# Reshaping a minibinder for an archaeal N-acetyltransferase

The target was ribosomal-protein-alanine N-acetyltransferase from a Thermoprotei archaeon.

Target sequence: MLSPLMLCSTVFKKVILFKYIAPSRYLVEPIVRTVHERDIDDIYEIEVKCFPRDAYPKGLLSYYLMLSKDTSFVIEVDSKVVGYIIILIRWRKLGHVLSLAVDPQYRGKGYGRFLLREAIKRVSREHGVEVFRLEVRASNIPAIKLYKSLGFQYGLLRPGYYQDGEACYVMFLRKYI

Starting minibinder: MTFKEYQEFSLEEGEKESKEEVIAFIKQLINVIKGNPDLAEIVEILRRGLKEESKEGKIKALMEAEERIPEKYR

All structures and binding effects described here were computed, not measured.

## 1. Y6Q/E13Q/I33V

In the binder's first helix, Tyr6 lay against target Leu94, Val131, Arg133 and Phe172, while Glu13 touched target Trp91 and formed a salt bridge with Lys93. Binder Ile33, in helix 2, grazed target Leu60.

With these replacements, predicted binding was far poorer than for the starting design, which remained the parent. The candidate could not be placed reliably on the target. Losing an aromatic ring from a largely nonpolar patch may have contributed.

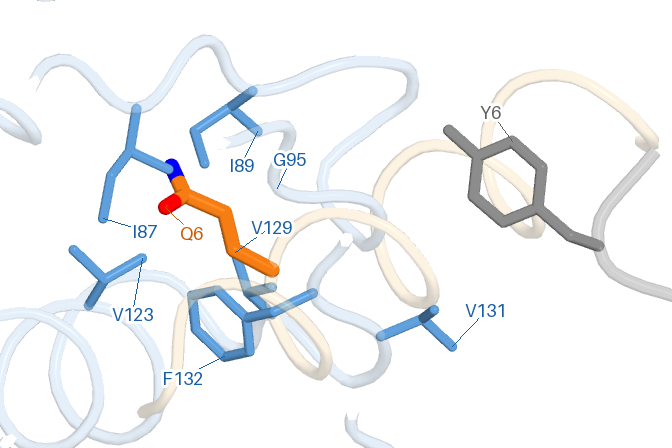
Y6Q overlaid on the parent's pose near target Val129, Val131 and Phe132, with the old side chain gray, the new one orange and target residues blue. The close-ups each come from a single predicted structure, whose polar contacts are dashed; the text goes by what most predictions agree on, which may be fewer bonds.

## 2. E66F/K72V/Y73H

In binder helix 4, Glu66 paired with target Arg90, Lys72 made a backbone hydrogen bond with target Gln163, and Tyr73 rested on target Tyr56, Pro57 and Leu60.

The replacements rendered the modelled binder less sticky, and were dropped. Binder Phe66 touched Arg90 without a salt bridge, Val72 had no lasting contact, and His73 only skimmed target Arg53, Asp54 and Gln163. Losing both charge pairing and aromatic packing probably hurt.

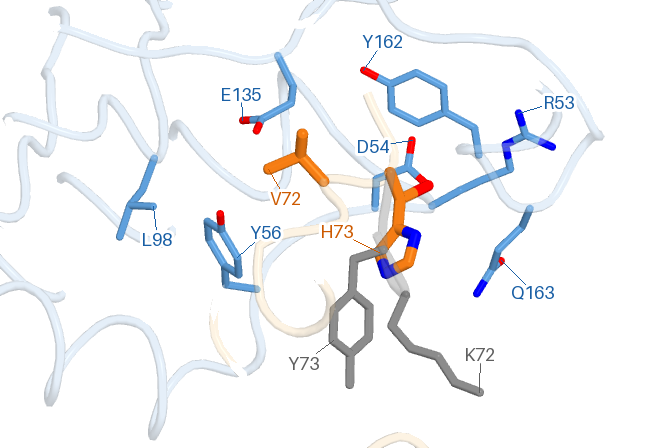
Y73H/K72V near target Arg53, Asp54, Tyr56 and Gln163, with the old binder overlaid on the new pose.

## 3. K4E/E15L/L62F

Binder Lys4 and Glu15, in helix 1, had no persistent target contacts. Leu62, in helix 4, touched target Trp91.

Predicted binding held about steady, and the parent was kept. Binder Phe62 reached target Arg90 as well as Trp91, while Glu4 and Leu15 stayed uninvolved. Salt bridges to target Lys93 and Arg158 disappeared, perhaps offsetting the added packing.

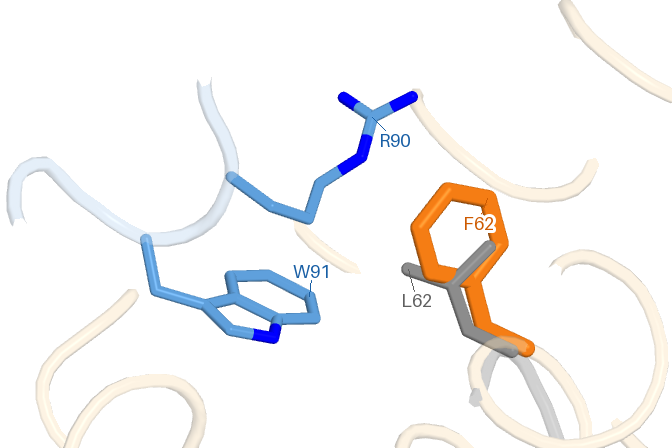
L62F beside target Arg90 and Trp91.

## 4. E13Q/E66T/R74V

Binder Glu13 and Glu66 paired with target Lys93 and Arg90, respectively. The binder's terminal Arg74 formed a salt bridge with target Glu47, hydrogen-bonded to the backbones of Asp54, Leu98 and Gln163, and lay against Tyr56, Tyr161 and Tyr162.

Introduced into the parent, these replacements produced a large predicted loss in binding and were discarded. No dependable pose emerged. Three charged partners had gone at once, and a short valine seems ill suited to reproducing arginine's polar network.

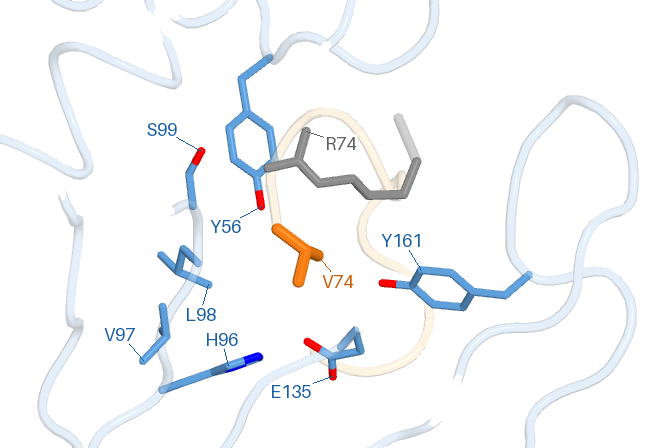
R74V overlaid on the parent's pose near target Tyr56, Leu98, Ser99 and Tyr161.

## 5. E13Q/E17F/P70L

Binder Glu13 and Glu17, the latter in the loop after helix 1, both touched target Trp91 and paired with Lys93 and Arg92, respectively. Binder Pro70, in helix 4, brushed target Tyr56, Leu98 and Tyr161.

In the computational screen, this set was predicted to strengthen binding, and it became the parent. Binder Gln13 still touched Trp91 and Lys93, Phe17 lay against Trp91 and Arg92, and Leu70 met target His96 while making a backbone hydrogen bond with Tyr161. Better packing apparently outweighed the lost salt bridges, though no single replacement could be credited. E13Q was evidently tolerable here, despite appearing in candidates 1 and 4.

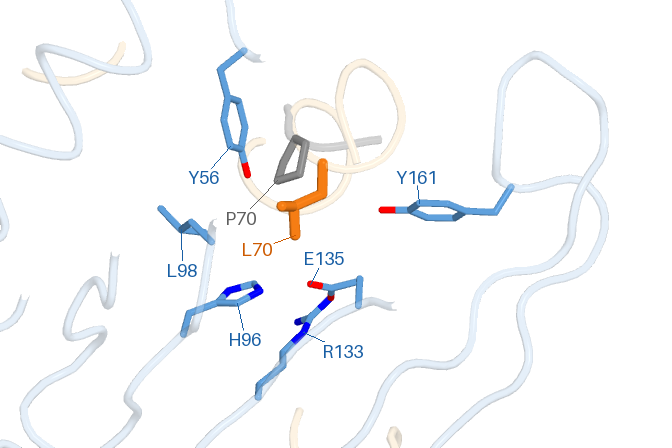
P70L among target Tyr56, His96, Leu98 and Tyr161.

## 6. V32A

Binder Val32, in helix 2, rested against target Tyr63.

When this variant was examined, the result was a predicted gain in binding, and it became the parent. Binder Ala32 still touched Tyr63, so the contacts did not explain the gain. Alanine favors helices more than valine does, and its small size may have eased the fit.

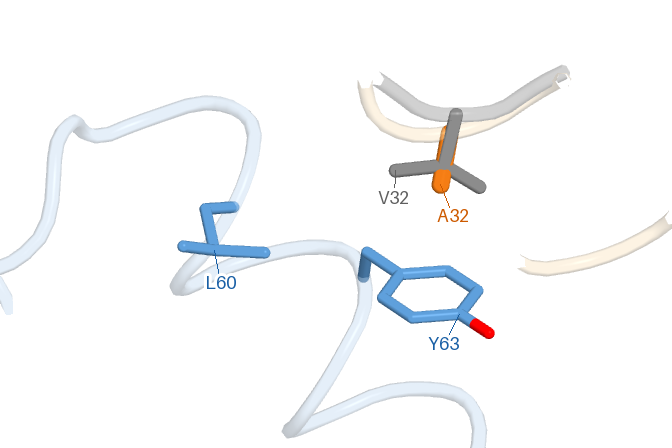
V32A beside target Leu60 and Tyr63.

## 7. I33R/E71L/R74Y

Binder Ile33 grazed target Leu60, and Glu71, in helix 4, touched target Tyr161 and shared a backbone hydrogen bond with it. Binder Arg74 paired with target Glu47, lay against Phe51 and Tyr56, and hydrogen-bonded to Asp54, Leu98, Ser99 and Tyr161.

With these replacements made, binding was expected to be much poorer, so the parent stayed. Binder Arg33 hydrogen-bonded to target Tyr63, but Gln28 and Leu29 lost that ring. Binder Leu71 still touched Tyr161. The new Tyr74 sat among the target's tyrosines and hydrogen-bonded to Tyr56 and Leu98, yet could not form the Glu47 salt bridge, suggesting that aromatic packing was a poor substitute for charge.

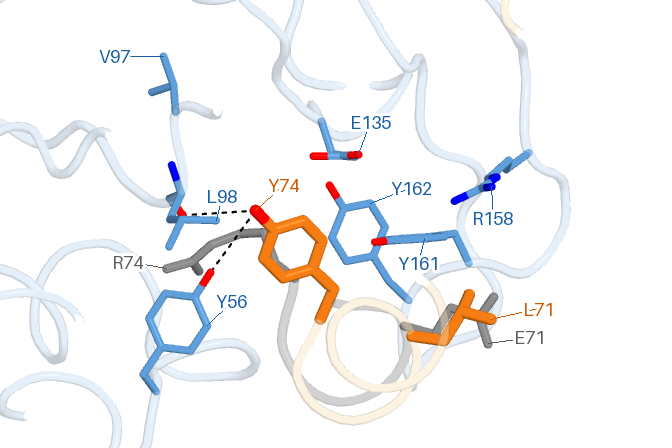
R74Y/E71L near target Tyr56, Leu98, Tyr161 and Tyr162.

## 8. F17L

Binder Phe17 lay against target Trp91 and Arg92.

Leucine rendered the modelled binder far less sticky and was not kept. It touched the same two residues, but binder Val22 and Phe25 lost Trp91, and new polar contacts with target Arg92 and Arg133 did not compensate. The flat phenyl ring may have helped organize the binder around the tryptophan.

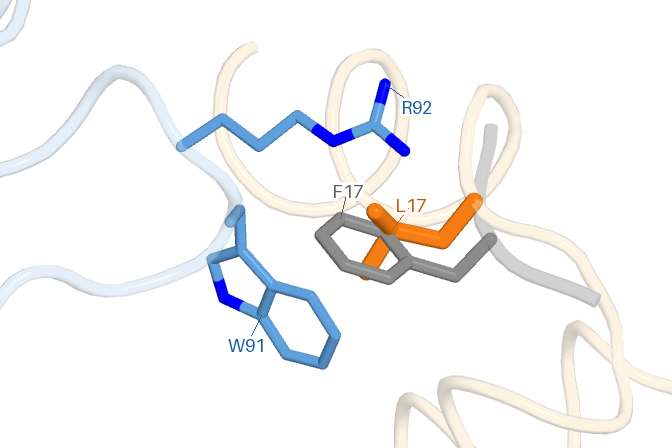
F17L beside target Trp91 and Arg92.

## 9. F3L/F9V/R74L

In binder helix 1, Phe3 lay against target Leu156, Val170 and Phe172, with a backbone hydrogen bond to Gly155, while Phe9 covered target Lys93, Leu94 and Val131. Binder Arg74 held its network around target Glu47.

Predicted binding deteriorated sharply versus the parent, which was retained. The model found no trustworthy bound arrangement. Removing two rings and the terminal arginine probably weakened both ends of the binder together.

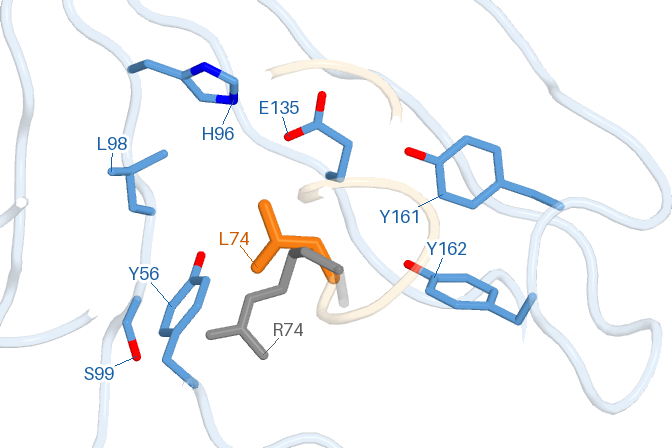
R74L overlaid on the parent's pose near target Tyr56, Leu98, Ser99 and Tyr162.

## 10. M1W/L29G/L70V

Binder Met1 touched target Val131 and Phe172, and Leu29, in helix 2, met target Tyr63. Binder Leu70 contacted target His96 and Tyr161.

Introduced into the parent, this trio produced a predicted loss in binding and was set aside. Binder Trp1 added target Arg174, and Val70 added Glu135, but Gly29 scarcely reached Tyr63 and binder Gln28 lost it. Glycine offers no side chain and tends to destabilize helices, making it a plausible cause.

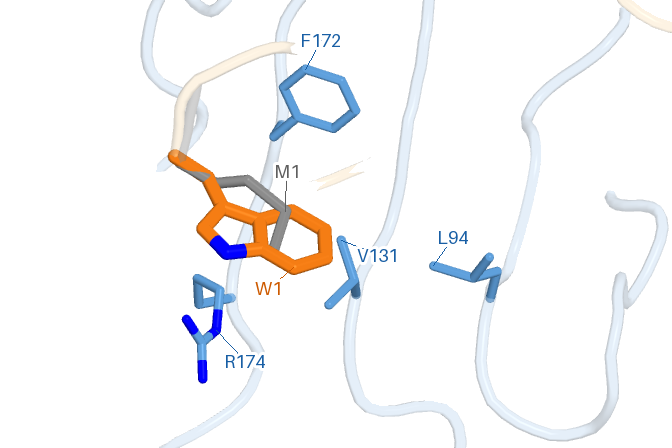
M1W near target Leu94, Val131, Phe172 and Arg174.

## 11. F25K

Binder Phe25, in helix 2, touched target Trp91.

The screen predicted that lysine would leave binding about unchanged, and the parent kept its phenylalanine. Binder Lys25 also touched Trp91. Its long carbon chain could plausibly lie along the indole, so a ring seemed optional here.

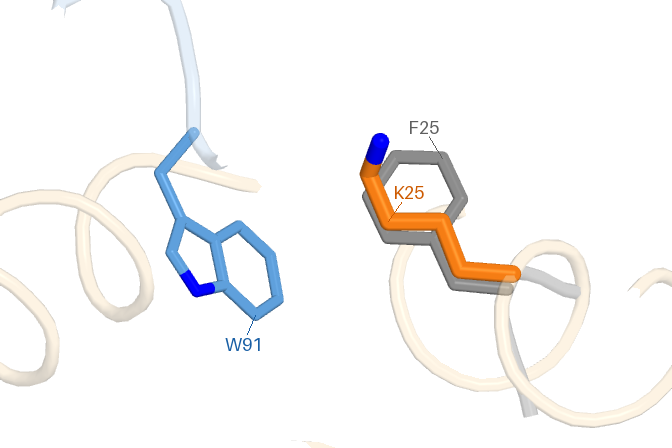
F25K beside target Trp91.

## 12. G14A/E15L/L62F

Binder Gly14, in helix 1, only brushed target Trp91. Its neighbor Glu15 had no lasting target contact, while binder Leu62 rested on Trp91.

Examination of this variant gave a predicted gain in binding, and it became the parent. Binder Ala14, Phe62 and Met63 now met Trp91, although Gln13 and Val22 lost it, and Leu15 remained uninvolved. Alanine's methyl group may have filled a gap while steadying the helix. Candidate 3 had carried E15L/L62F without a gain, but its different parent and accompanying K4E prevented crediting G14A alone.

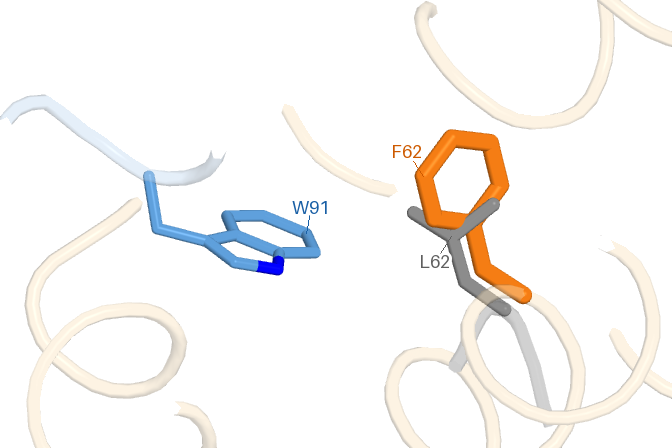
L62F beside target Trp91.

## 13. F9L/I69L/E71L

Binder Phe9 spanned target Lys93, Leu94, Glu130 and Val131. In binder helix 4, Ile69 skimmed target Leu60 and Tyr64, and Glu71 touched target Tyr161.

With these replacements, binding was expected to be poorer, and the parent stood. Binder Leu69 and Leu71 kept their predecessors' contacts, whereas Leu9 retained only Leu94. That reduced coverage was the likeliest explanation.

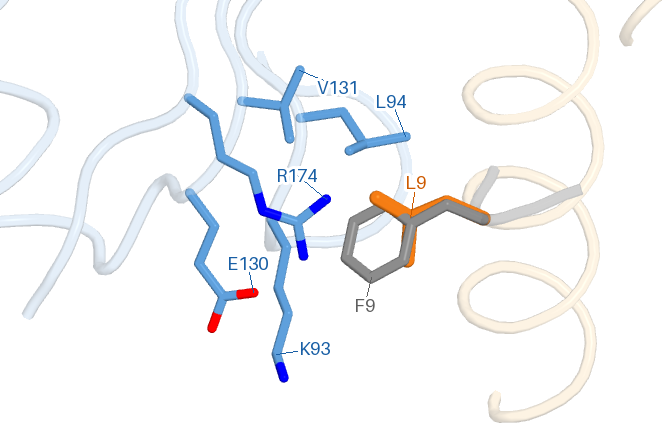
F9L near target Lys93, Leu94, Glu130 and Val131.

## 14. M1F/Y6V/F17Y

Binder Met1 touched target Val131, Phe172 and Arg174, and Tyr6 covered target Leu94, Val131, Arg133 and Phe172. Binder Phe17 lay against target Trp91 and Arg92.

The combination rendered the modelled binder much less sticky and was dropped. Binder Tyr17 preserved both contacts, but Phe1 lost Phe172 and Val6 reached only Phe172. Binder Phe3 also lost its backbone hydrogen bond, and Phe9 part of its packing. Shrinking position 6 may have loosened the whole first helix.

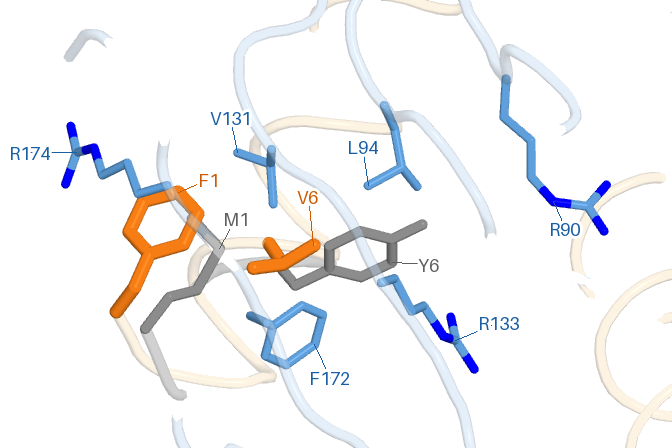
M1F/Y6V near target Leu94, Val131, Arg133, Phe172 and Arg174.

## 15. F17L

This replacement returned in the newer parent, where binder Phe17 still touched target Trp91 and Arg92.

Predicted binding deteriorated, and phenylalanine stayed. Binder Leu17 kept Trp91 but lost Arg92, while Gln13 regained Trp91 and Phe62 reached target Arg90. Having now been favored over leucine in two parents, the ring appeared to suit this surface better than a branched chain.

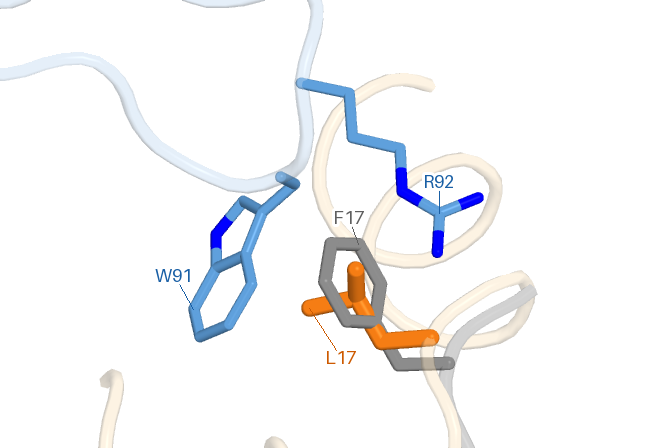
F17L next to target Trp91 and Arg92.

## 16. A14Y

Binder Ala14 sat against target Trp91.

Introduced into the parent, tyrosine produced a large predicted loss in binding and was discarded. Despite its size, it only grazed target Arg90 and Trp91. Binder Met1 also exchanged its three target partners for Leu156. The ring probably lacked room and disturbed the seating of helix 1.

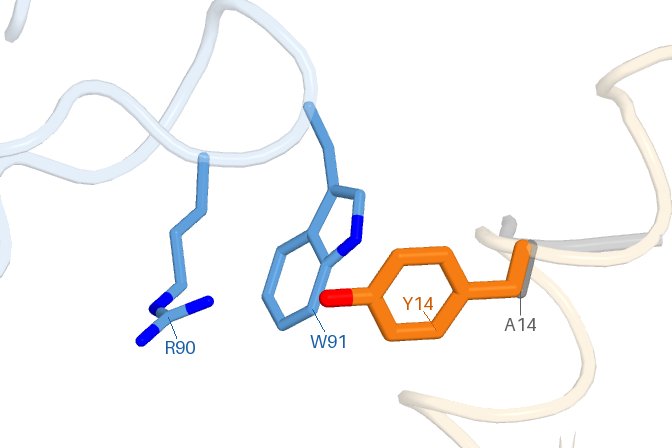
A14Y near target Arg90 and Trp91, with the old binder overlaid on the new pose.

## 17. F9T/S10Y/A14W

Binder Phe9 covered target Lys93, Leu94, Glu130 and Val131. Binder Ser10 brushed target Trp91 and Leu94, and Ala14 sat against Trp91.

The screen predicted greatly weakened binding, and the parent was kept. Binder Tyr10 and Trp14 both reached Trp91, but the pose shifted. Binder Thr9 made no lasting contact, Met1 lost target Phe172 and Arg174, and Phe3 lost its hydrogen bond to target Gly155. Crowding near Trp91 and the missing ring at position 9 probably both contributed.

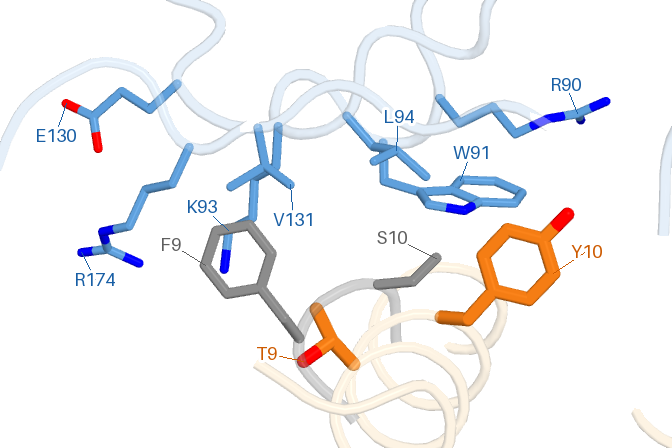
F9T/S10Y near target Trp91, Lys93, Leu94, Glu130 and Val131.

## What this target wants from a binder

The best design was candidate 12, carrying E13Q/G14A/E15L/E17F/V32A/L62F/P70L. Its interface was modelled with confidence, and its predicted binding was far better than that of the starting design.

Final sequence: MTFKEYQEFSLEQALKFSKEEVIAFIKQLINAIKGNPDLAEIVEILRRGLKEESKEGKIKAFMEAEERILEKYR

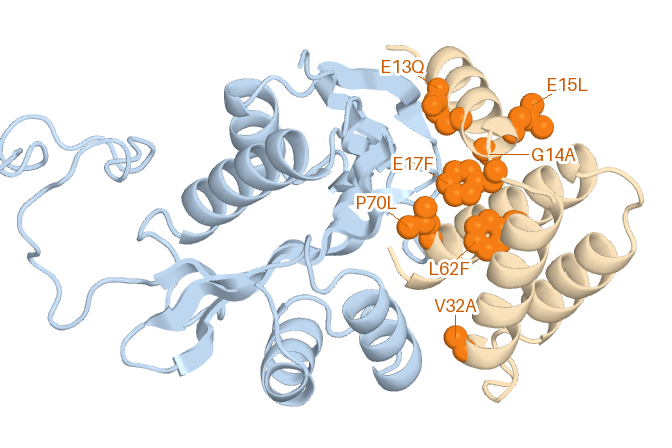
The final complex, with the target pale blue, the binder pale orange and side chains that differ from the start shown as orange spheres.

The predictions favored aromatic residues at binder positions 3, 6 and 9, covering the target surface around Leu94, Val131 and Phe172. They also favored binder Arg74 reaching target Glu47, with Tyr73 against target Tyr56, Pro57 and Leu60. Every candidate altering these positions fared worse, although each carried other replacements too.

Around target Trp91, the preferred arrangement was close packing, with phenylalanine at binder position 17, a small alanine at 14 and Phe62 alongside. Position 25 tolerated lysine. Against target Tyr63, alanine was favored over valine at binder position 32, with Leu29 retained nearby. In helix 4, the best design placed Leu70 against target His96 and kept Glu66 paired with target Arg90, and Glu67 with Arg133 and Arg158.

The predictions argued most directly against leucine at binder position 17 and a bulky ring at 14. Less directly, they discouraged glycine at 29, shrinking the first helix's aromatic residues, and removing the charged side chain at 74.